Target, bleomycin resistance protein: MNLSPAIPILRIFSEEKAREFYLDFLGFACEWEHRFEEGMPLYMEIRRGELVIHLSEHHGDATPGSTIFVHLDDIDALHQELTAKEYAYARPGVDDLPWGRVMQVGDPFGNRIRFCQPPP

Starting nanobody, numbered sequentially along the chain: EVQLVESGGGLVQPGGSLRLSCAASGFLISRGYAIGWVRRAPGKGEELVARILVLFSDTYYADSVKGRFTISADISKNTAYLQMNSLRVEDTAVYYCARSKTSSRNKPDYEIWGQGTLVTVSS

Backbone model:
């Protein structure tokens, strides 16, 4: 038996703000989305490369304020991309730490993604 | 490659039953994609007959088939089914299996289609 990589579920409170941050700013693509009826809470799967995240408006699927840690191969390329997009609420920086170069990005709901390029 | 392959169509008398199969490859039907059955009859447009989202246990049926048709899935075979009972002449159509990324906003936009299977209901 083999387990697949985890898919974090992050709590969101606004579809508009989530799309602005995850799709427009962070460059994720929506793989699929679901509501049981119009006006019901949104659940969506987003992906960028191998990273898959679920975003949920459903009460109880996830606690706000979650952090996920993600390795990547070129943090400077991501930083340059995000800086060029002029997202109104954040301009994340890159910190050099003993375990790698790290950029933390906070979403509008208190969740965080901690991107890390490990040392060579 | 993502593909959908239908089977199970044929000729049946009014009141009869058929079971259509839609075998999926290249993706898992247990994910959040919608799998739907769409039919086309000569001189008529498309009609979404039924749809299922396996991950959410969520189904939809057109009013024209409620109580007669049942959509289901077998995850182990990666296959969706349409059980068609109490068939009527007006059910005669080519039935297509299709996949959509969206299930809830407006009408789903089906992006992947099978080849279709003909169902003829006649005496």

All structures and outcomes here were predicted rather than measured, and real binding may differ.

## Design 1: F56S+S103I

Introducing F56S+S103I into the starting nanobody, the first parent sequence, gave a large decline in predicted binding. F56 in CDR2 had rested against the target's aromatic W32, H34, F36 and Y43, while S103 in CDR3 had only grazed the target. The variant could not be placed reliably. Losing the ring was a plausible cause, though neither mutation was tested alone.

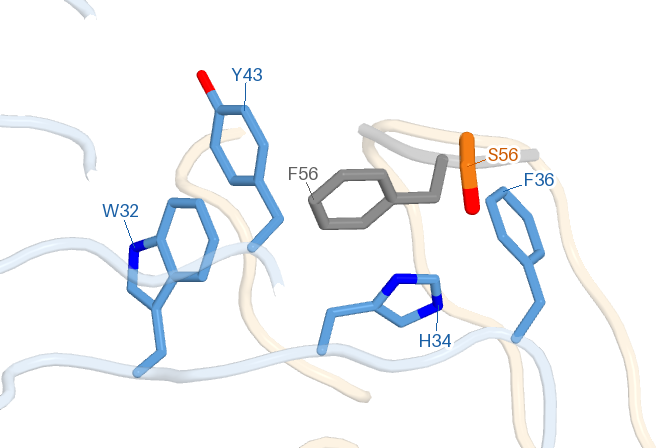
F56S overlaid on the parent pose near target W32, H34, F36 and Y43, with the old side chain gray, the new one orange and target residues blue. The close-ups each come from a single predicted structure, whose polar contacts are dashed; some don't hold up in repeat predictions, and the text doesn't count them.

## Design 2: L53F+T102K

Predicted binding strength for L53F+T102K was far higher than for the parent sequence. In CDR2, L53 had touched only target H34, whereas F53 also reached W32, probably helped by its broad ring. K102 in CDR3 lay against target E33, as threonine had.

Nearby, binder S103 gained a main-chain hydrogen bond with target E33 and contact with H34. Binder R31 traded its salt bridge with target E45 for a backbone hydrogen bond to W32, and binder F56 lost contact with that tryptophan. This design became the parent sequence.

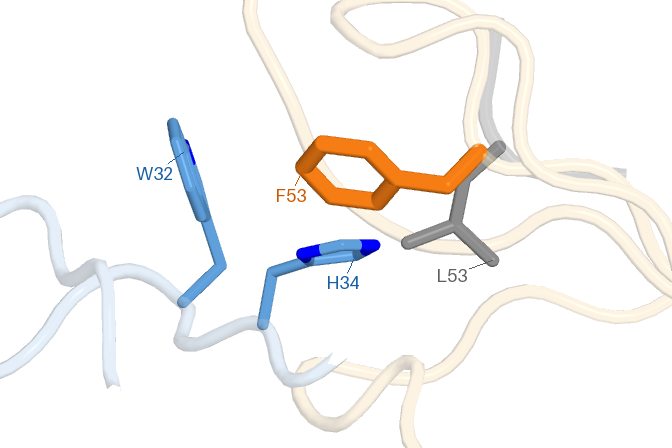
L53F beside target W32 and H34.

## Design 3: F53H

The computed consequence of F53H for complex formation was a loss. Histidine kept contact with target H34 but not W32, suggesting that a smaller, more polar ring spanned the pair poorly. Binder R31 gave up its backbone hydrogen bond and returned to target E45, close to the like-charged R47.

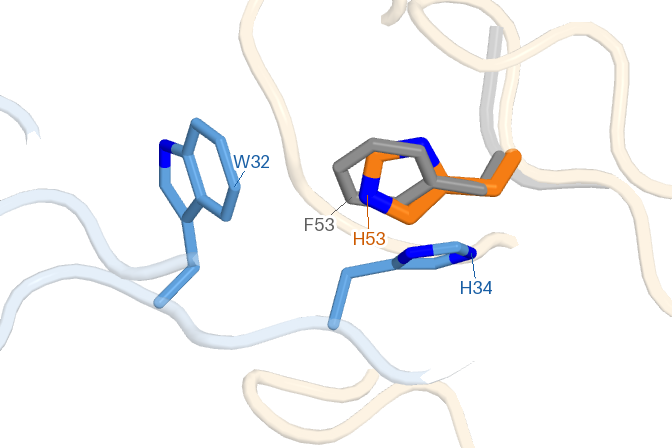
F53H beside target W32 and H34.

## Design 4: G32V

With G32V, the modelled interaction suffered badly, and no dependable binding arrangement emerged. G32 in CDR1 had just brushed target W32. There may have been no room for a side chain, or the loop may have needed glycine's backbone flexibility.

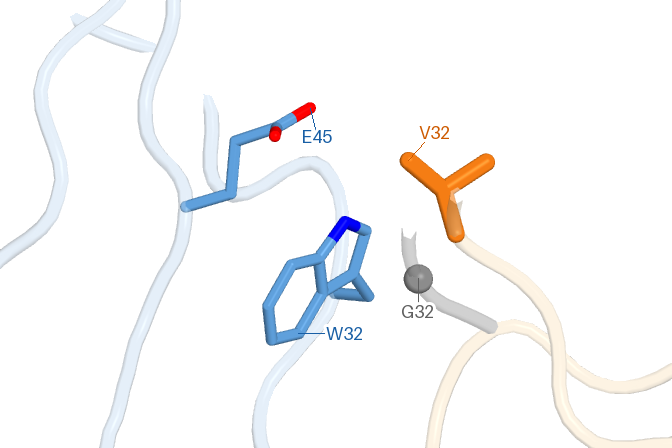
G32V near target W32 and E45.

## Design 5: Y33K+F53Y

Y33K+F53Y was predicted to bind more weakly than the parent sequence. Y33 in CDR1 had hydrogen-bonded to target E31 and leaned on E31 and W32. Lysine kept only the W32 contact, despite a charge that could have suited the glutamate. Binder Y53 touched target H34 but not W32, and binder R31 and S103 lost their backbone hydrogen bonds. Either mutation could have been responsible.

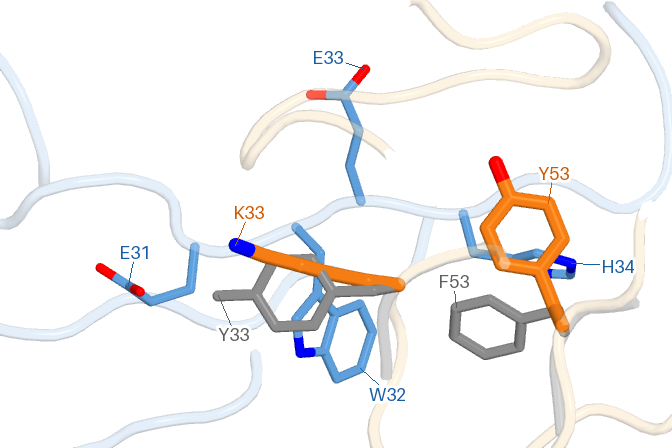
Y33K+F53Y with target E31, W32, E33 and H34.

## Design 6: K107I

As for K107I, predicted binding improved. Neither residue at this CDR3 position made lasting contact with the target, so the effect was presumably indirect, perhaps through loop shape. Binder F56 regained target W32, and binder S103 added a hydrogen bond to the backbone of target R35. K107I was carried forward into the parent sequence.

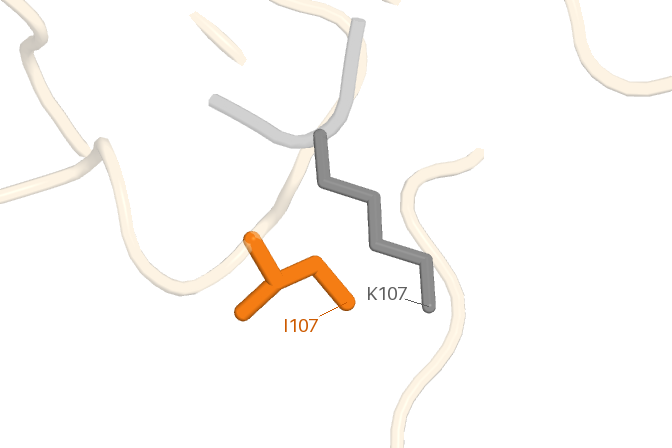
K107I, with the earlier binder overlaid on the new pose and no target residue near enough to draw.

## Design 7: Y33N+S103K

Introducing Y33N+S103K brought a steep decline in expected binding and left the binder's placement uncertain. Asparagine removed the ring that had lain against target E31 and W32. Lysine put a long, positive side chain where serine had fitted beside target H34 and the positive R35. Both lost packing and charge repulsion were possible causes.

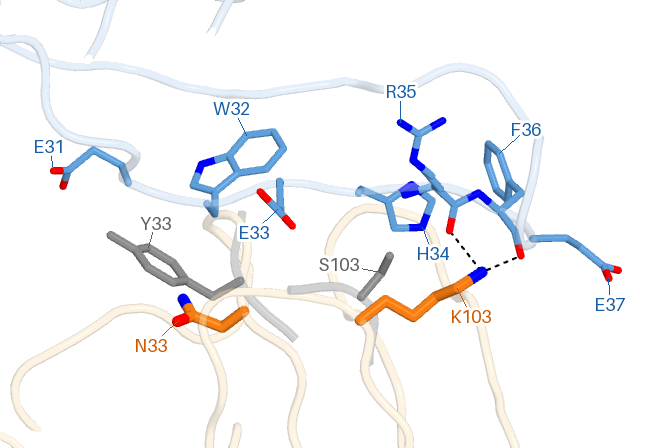
Y33N+S103K with the target stretch from E31 to E37.

## Design 8: K101R+S104T

Computed binding strength for K101R+S104T, both in CDR3, seemed about level with the parent sequence, which was retained. Like lysine, R101 rested on target E31 and formed a main-chain hydrogen bond with E33, a bond that needs no particular side chain. Neither serine nor threonine at binder position 104 engaged the target consistently.

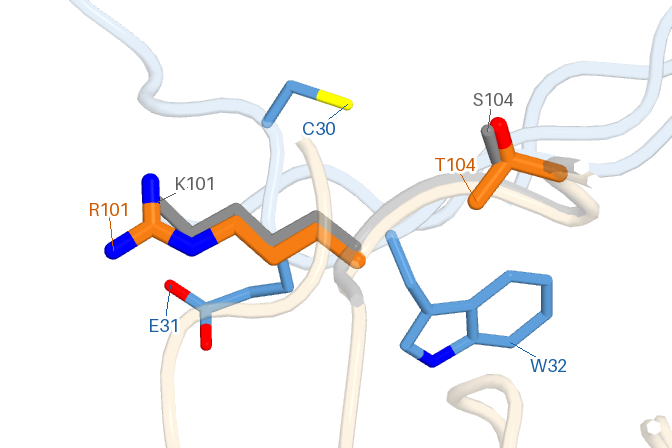
K101R+S104T with target C30, E31 and W32.

## Design 9: F53L

For the reversion F53L, the predicted consequence was a loss in binding. Leucine held target H34 but lost W32. Binder R31 again swapped its backbone hydrogen bond for the salt bridge to target E45, binder Y33 lost its hydrogen bond to target E31, and binder D58 no longer pressed against target H34. This single mutation supported a role for F53 in the gain of design 2.

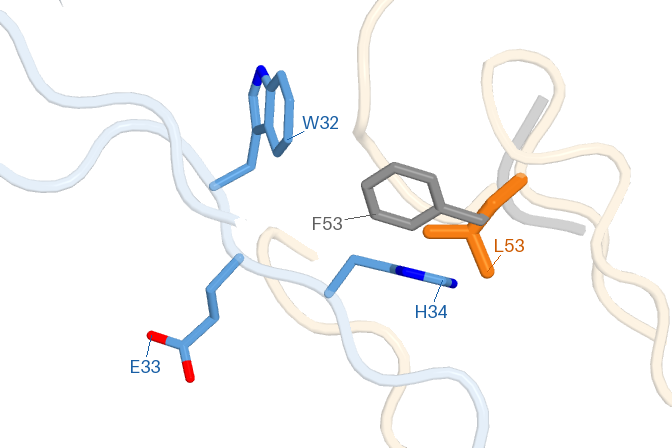
F53L beside target W32, E33 and H34.

## Design 10: L55F+K101R

The modelled interaction between the target and the L55F+K101R variant was essentially unaffected. In CDR2, F55 kept leucine's contact with target W32 and also reached Y43, while binder R101 added a hydrogen bond to the backbone of target C30. The extra contacts brought no evident benefit, and neither mutation was kept.

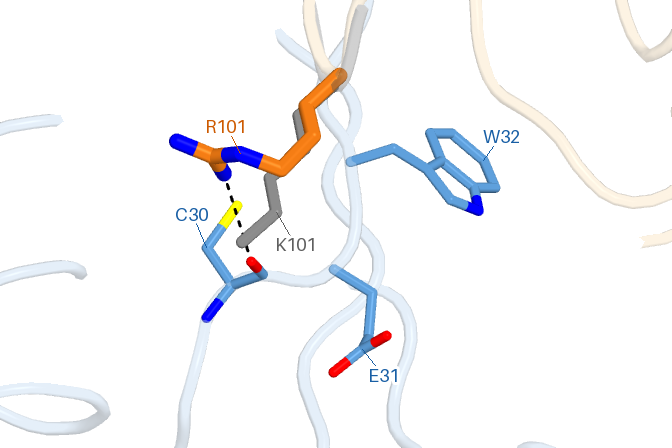
K101R beside target C30, E31 and W32.

## Design 11: G32L

G32L was expected to bind far more weakly than the parent sequence, and no reliable complex was obtained. Leucine branches farther from the backbone than valine, so the trouble beside target W32 was probably not specific to valine's shape.

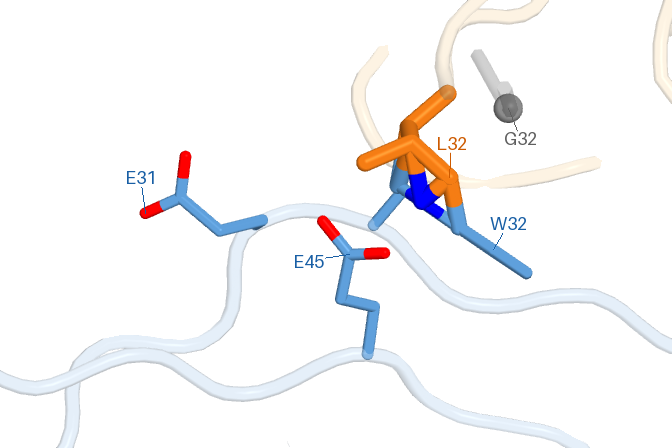
G32L near target E31, W32 and E45.

## Design 12: F56V

In the case of F56V, predicted binding suffered greatly. Valine still touched target H34 and F36 but no longer reached W32 or Y43. Hydrophobicity alone was apparently insufficient to replace a ring spanning this aromatic patch.

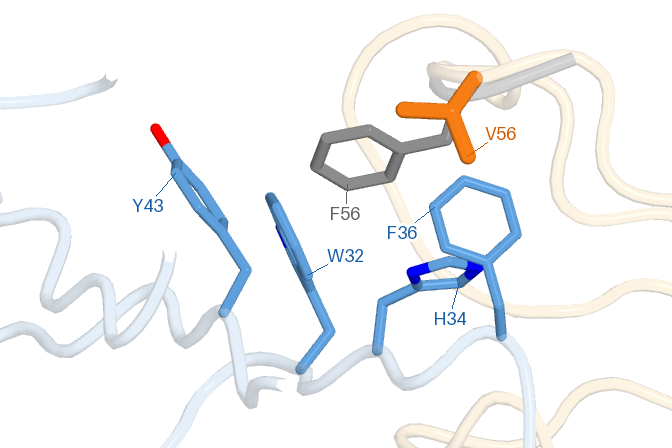
F56V among target W32, H34, F36 and Y43.

## Design 13: G32W

Introducing G32W produced a sharp decline in computed binding, with no trustworthy placement of the binder. An indole ring might in principle have stacked on target W32, but the result again suggested that this binder position needed glycine's small size or flexibility.

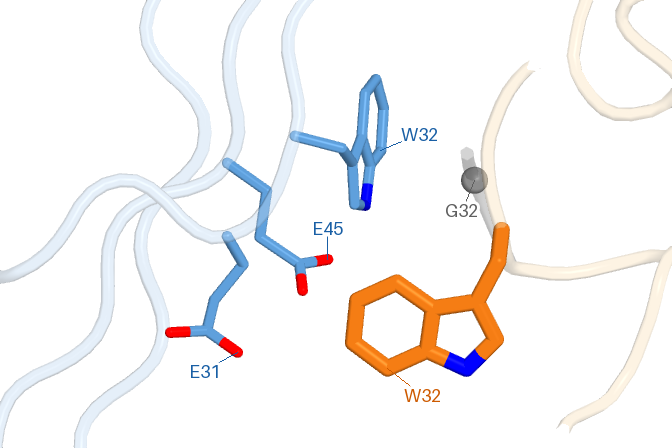
Binder G32W near target E31, W32 and E45.

## Design 14: Y33L+F56W

Predicted binding strength for Y33L+F56W was far lower than for the parent sequence. L33 sustained none of tyrosine's contacts with target E31 and W32. Binder W56 kept target H34 and Y43 but lost W32 and F36, perhaps because the larger ring fitted differently. Binder R31 and K101 also lost contacts, though R105 gained a hydrogen bond to the backbone of target F36. The two mutations' effects could not be separated.

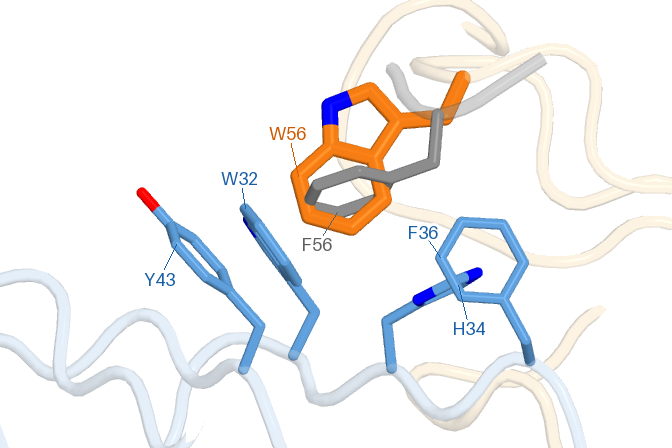
F56W among target W32, H34, F36 and Y43.

## Design 15: Y33T+F53Y

The expected consequence of Y33T+F53Y for complex formation was a large loss. T33 made no persistent contact, and Y53 lost target W32 while gaining a hydrogen bond to the backbone of target E33. Binder R31 lost its backbone hydrogen bond. Threonine was probably too short to replace tyrosine, although F53Y may have shared the blame.

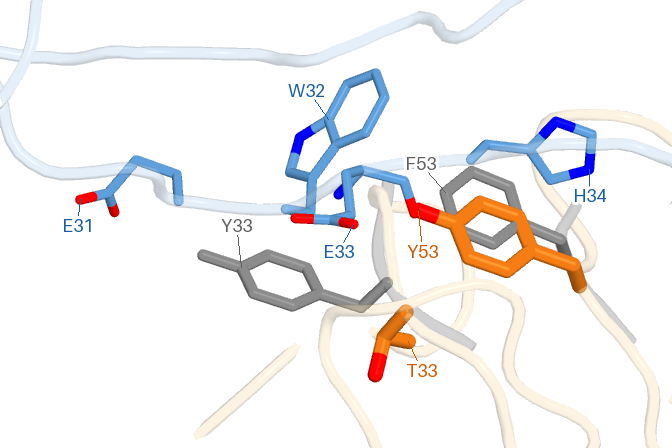
Y33T+F53Y with target E31, W32, E33 and H34.

## Design 16: R31L+L55I

With R31L+L55I, the predicted interaction suffered. L31 in CDR1 kept the backbone hydrogen bond to target W32, and I55 lay against that tryptophan as leucine had. The contacts did not explain the decline.

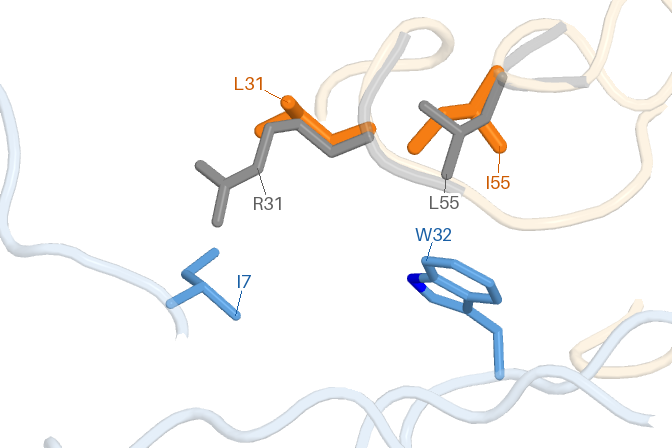
R31L+L55I near target I7 and W32.

## Best design and target preferences

The best design was design 6, which carried L53F+T102K+K107I and was predicted to bind far better than the starting nanobody.

Its sequence: EVQLVESGGGLVQPGGSLRLSCAASGFLISRGYAIGWVRRAPGKGEELVARIFVLFSDTYYADSVKGRFTISADISKNTAYLQMNSLRVEDTAVYYCARSKKSSRNIPDYEIWGQGTLVTVSS

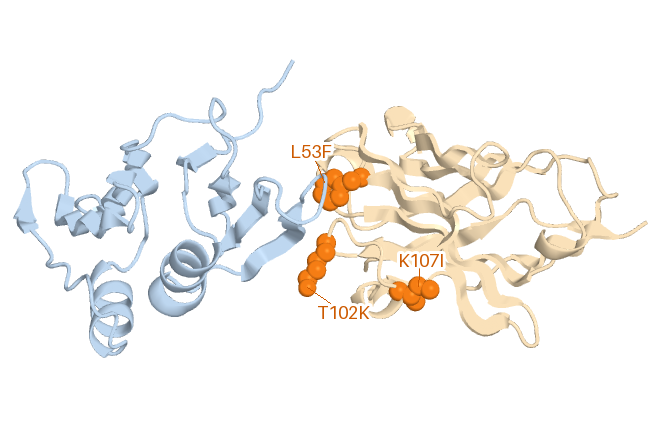
The final complex, with the target pale blue, the binder pale orange and the side chains from L53F+T102K+K107I as orange spheres.

The predictions favored a binder that met the target's aromatic patch with rings of its own: F53 across target W32 and H34, and F56 extending to F36 and Y43 as well. Binder Y33 combined ring packing with a hydrogen bond to target E31. Every design that replaced it fared worse, though each also carried a second mutation.

Around this core, the favored binder formed backbone hydrogen bonds from R31 to target W32, and from K101 and S103 to target E33. Binder L55 rested on target W32, binder D58 hydrogen-bonded to target H34, and binder R105 formed a salt bridge with target E37. Isoleucine was preferred to lysine at binder position 107, while K101R was tolerated alongside either S104T or L55F.

The predictions argued against adding bulk at binder G32, putting leucine or histidine at position 53, or shrinking F56. They also gave no reason to pursue the salt bridge to target E45 at the expense of ring packing and backbone hydrogen bonding at target W32.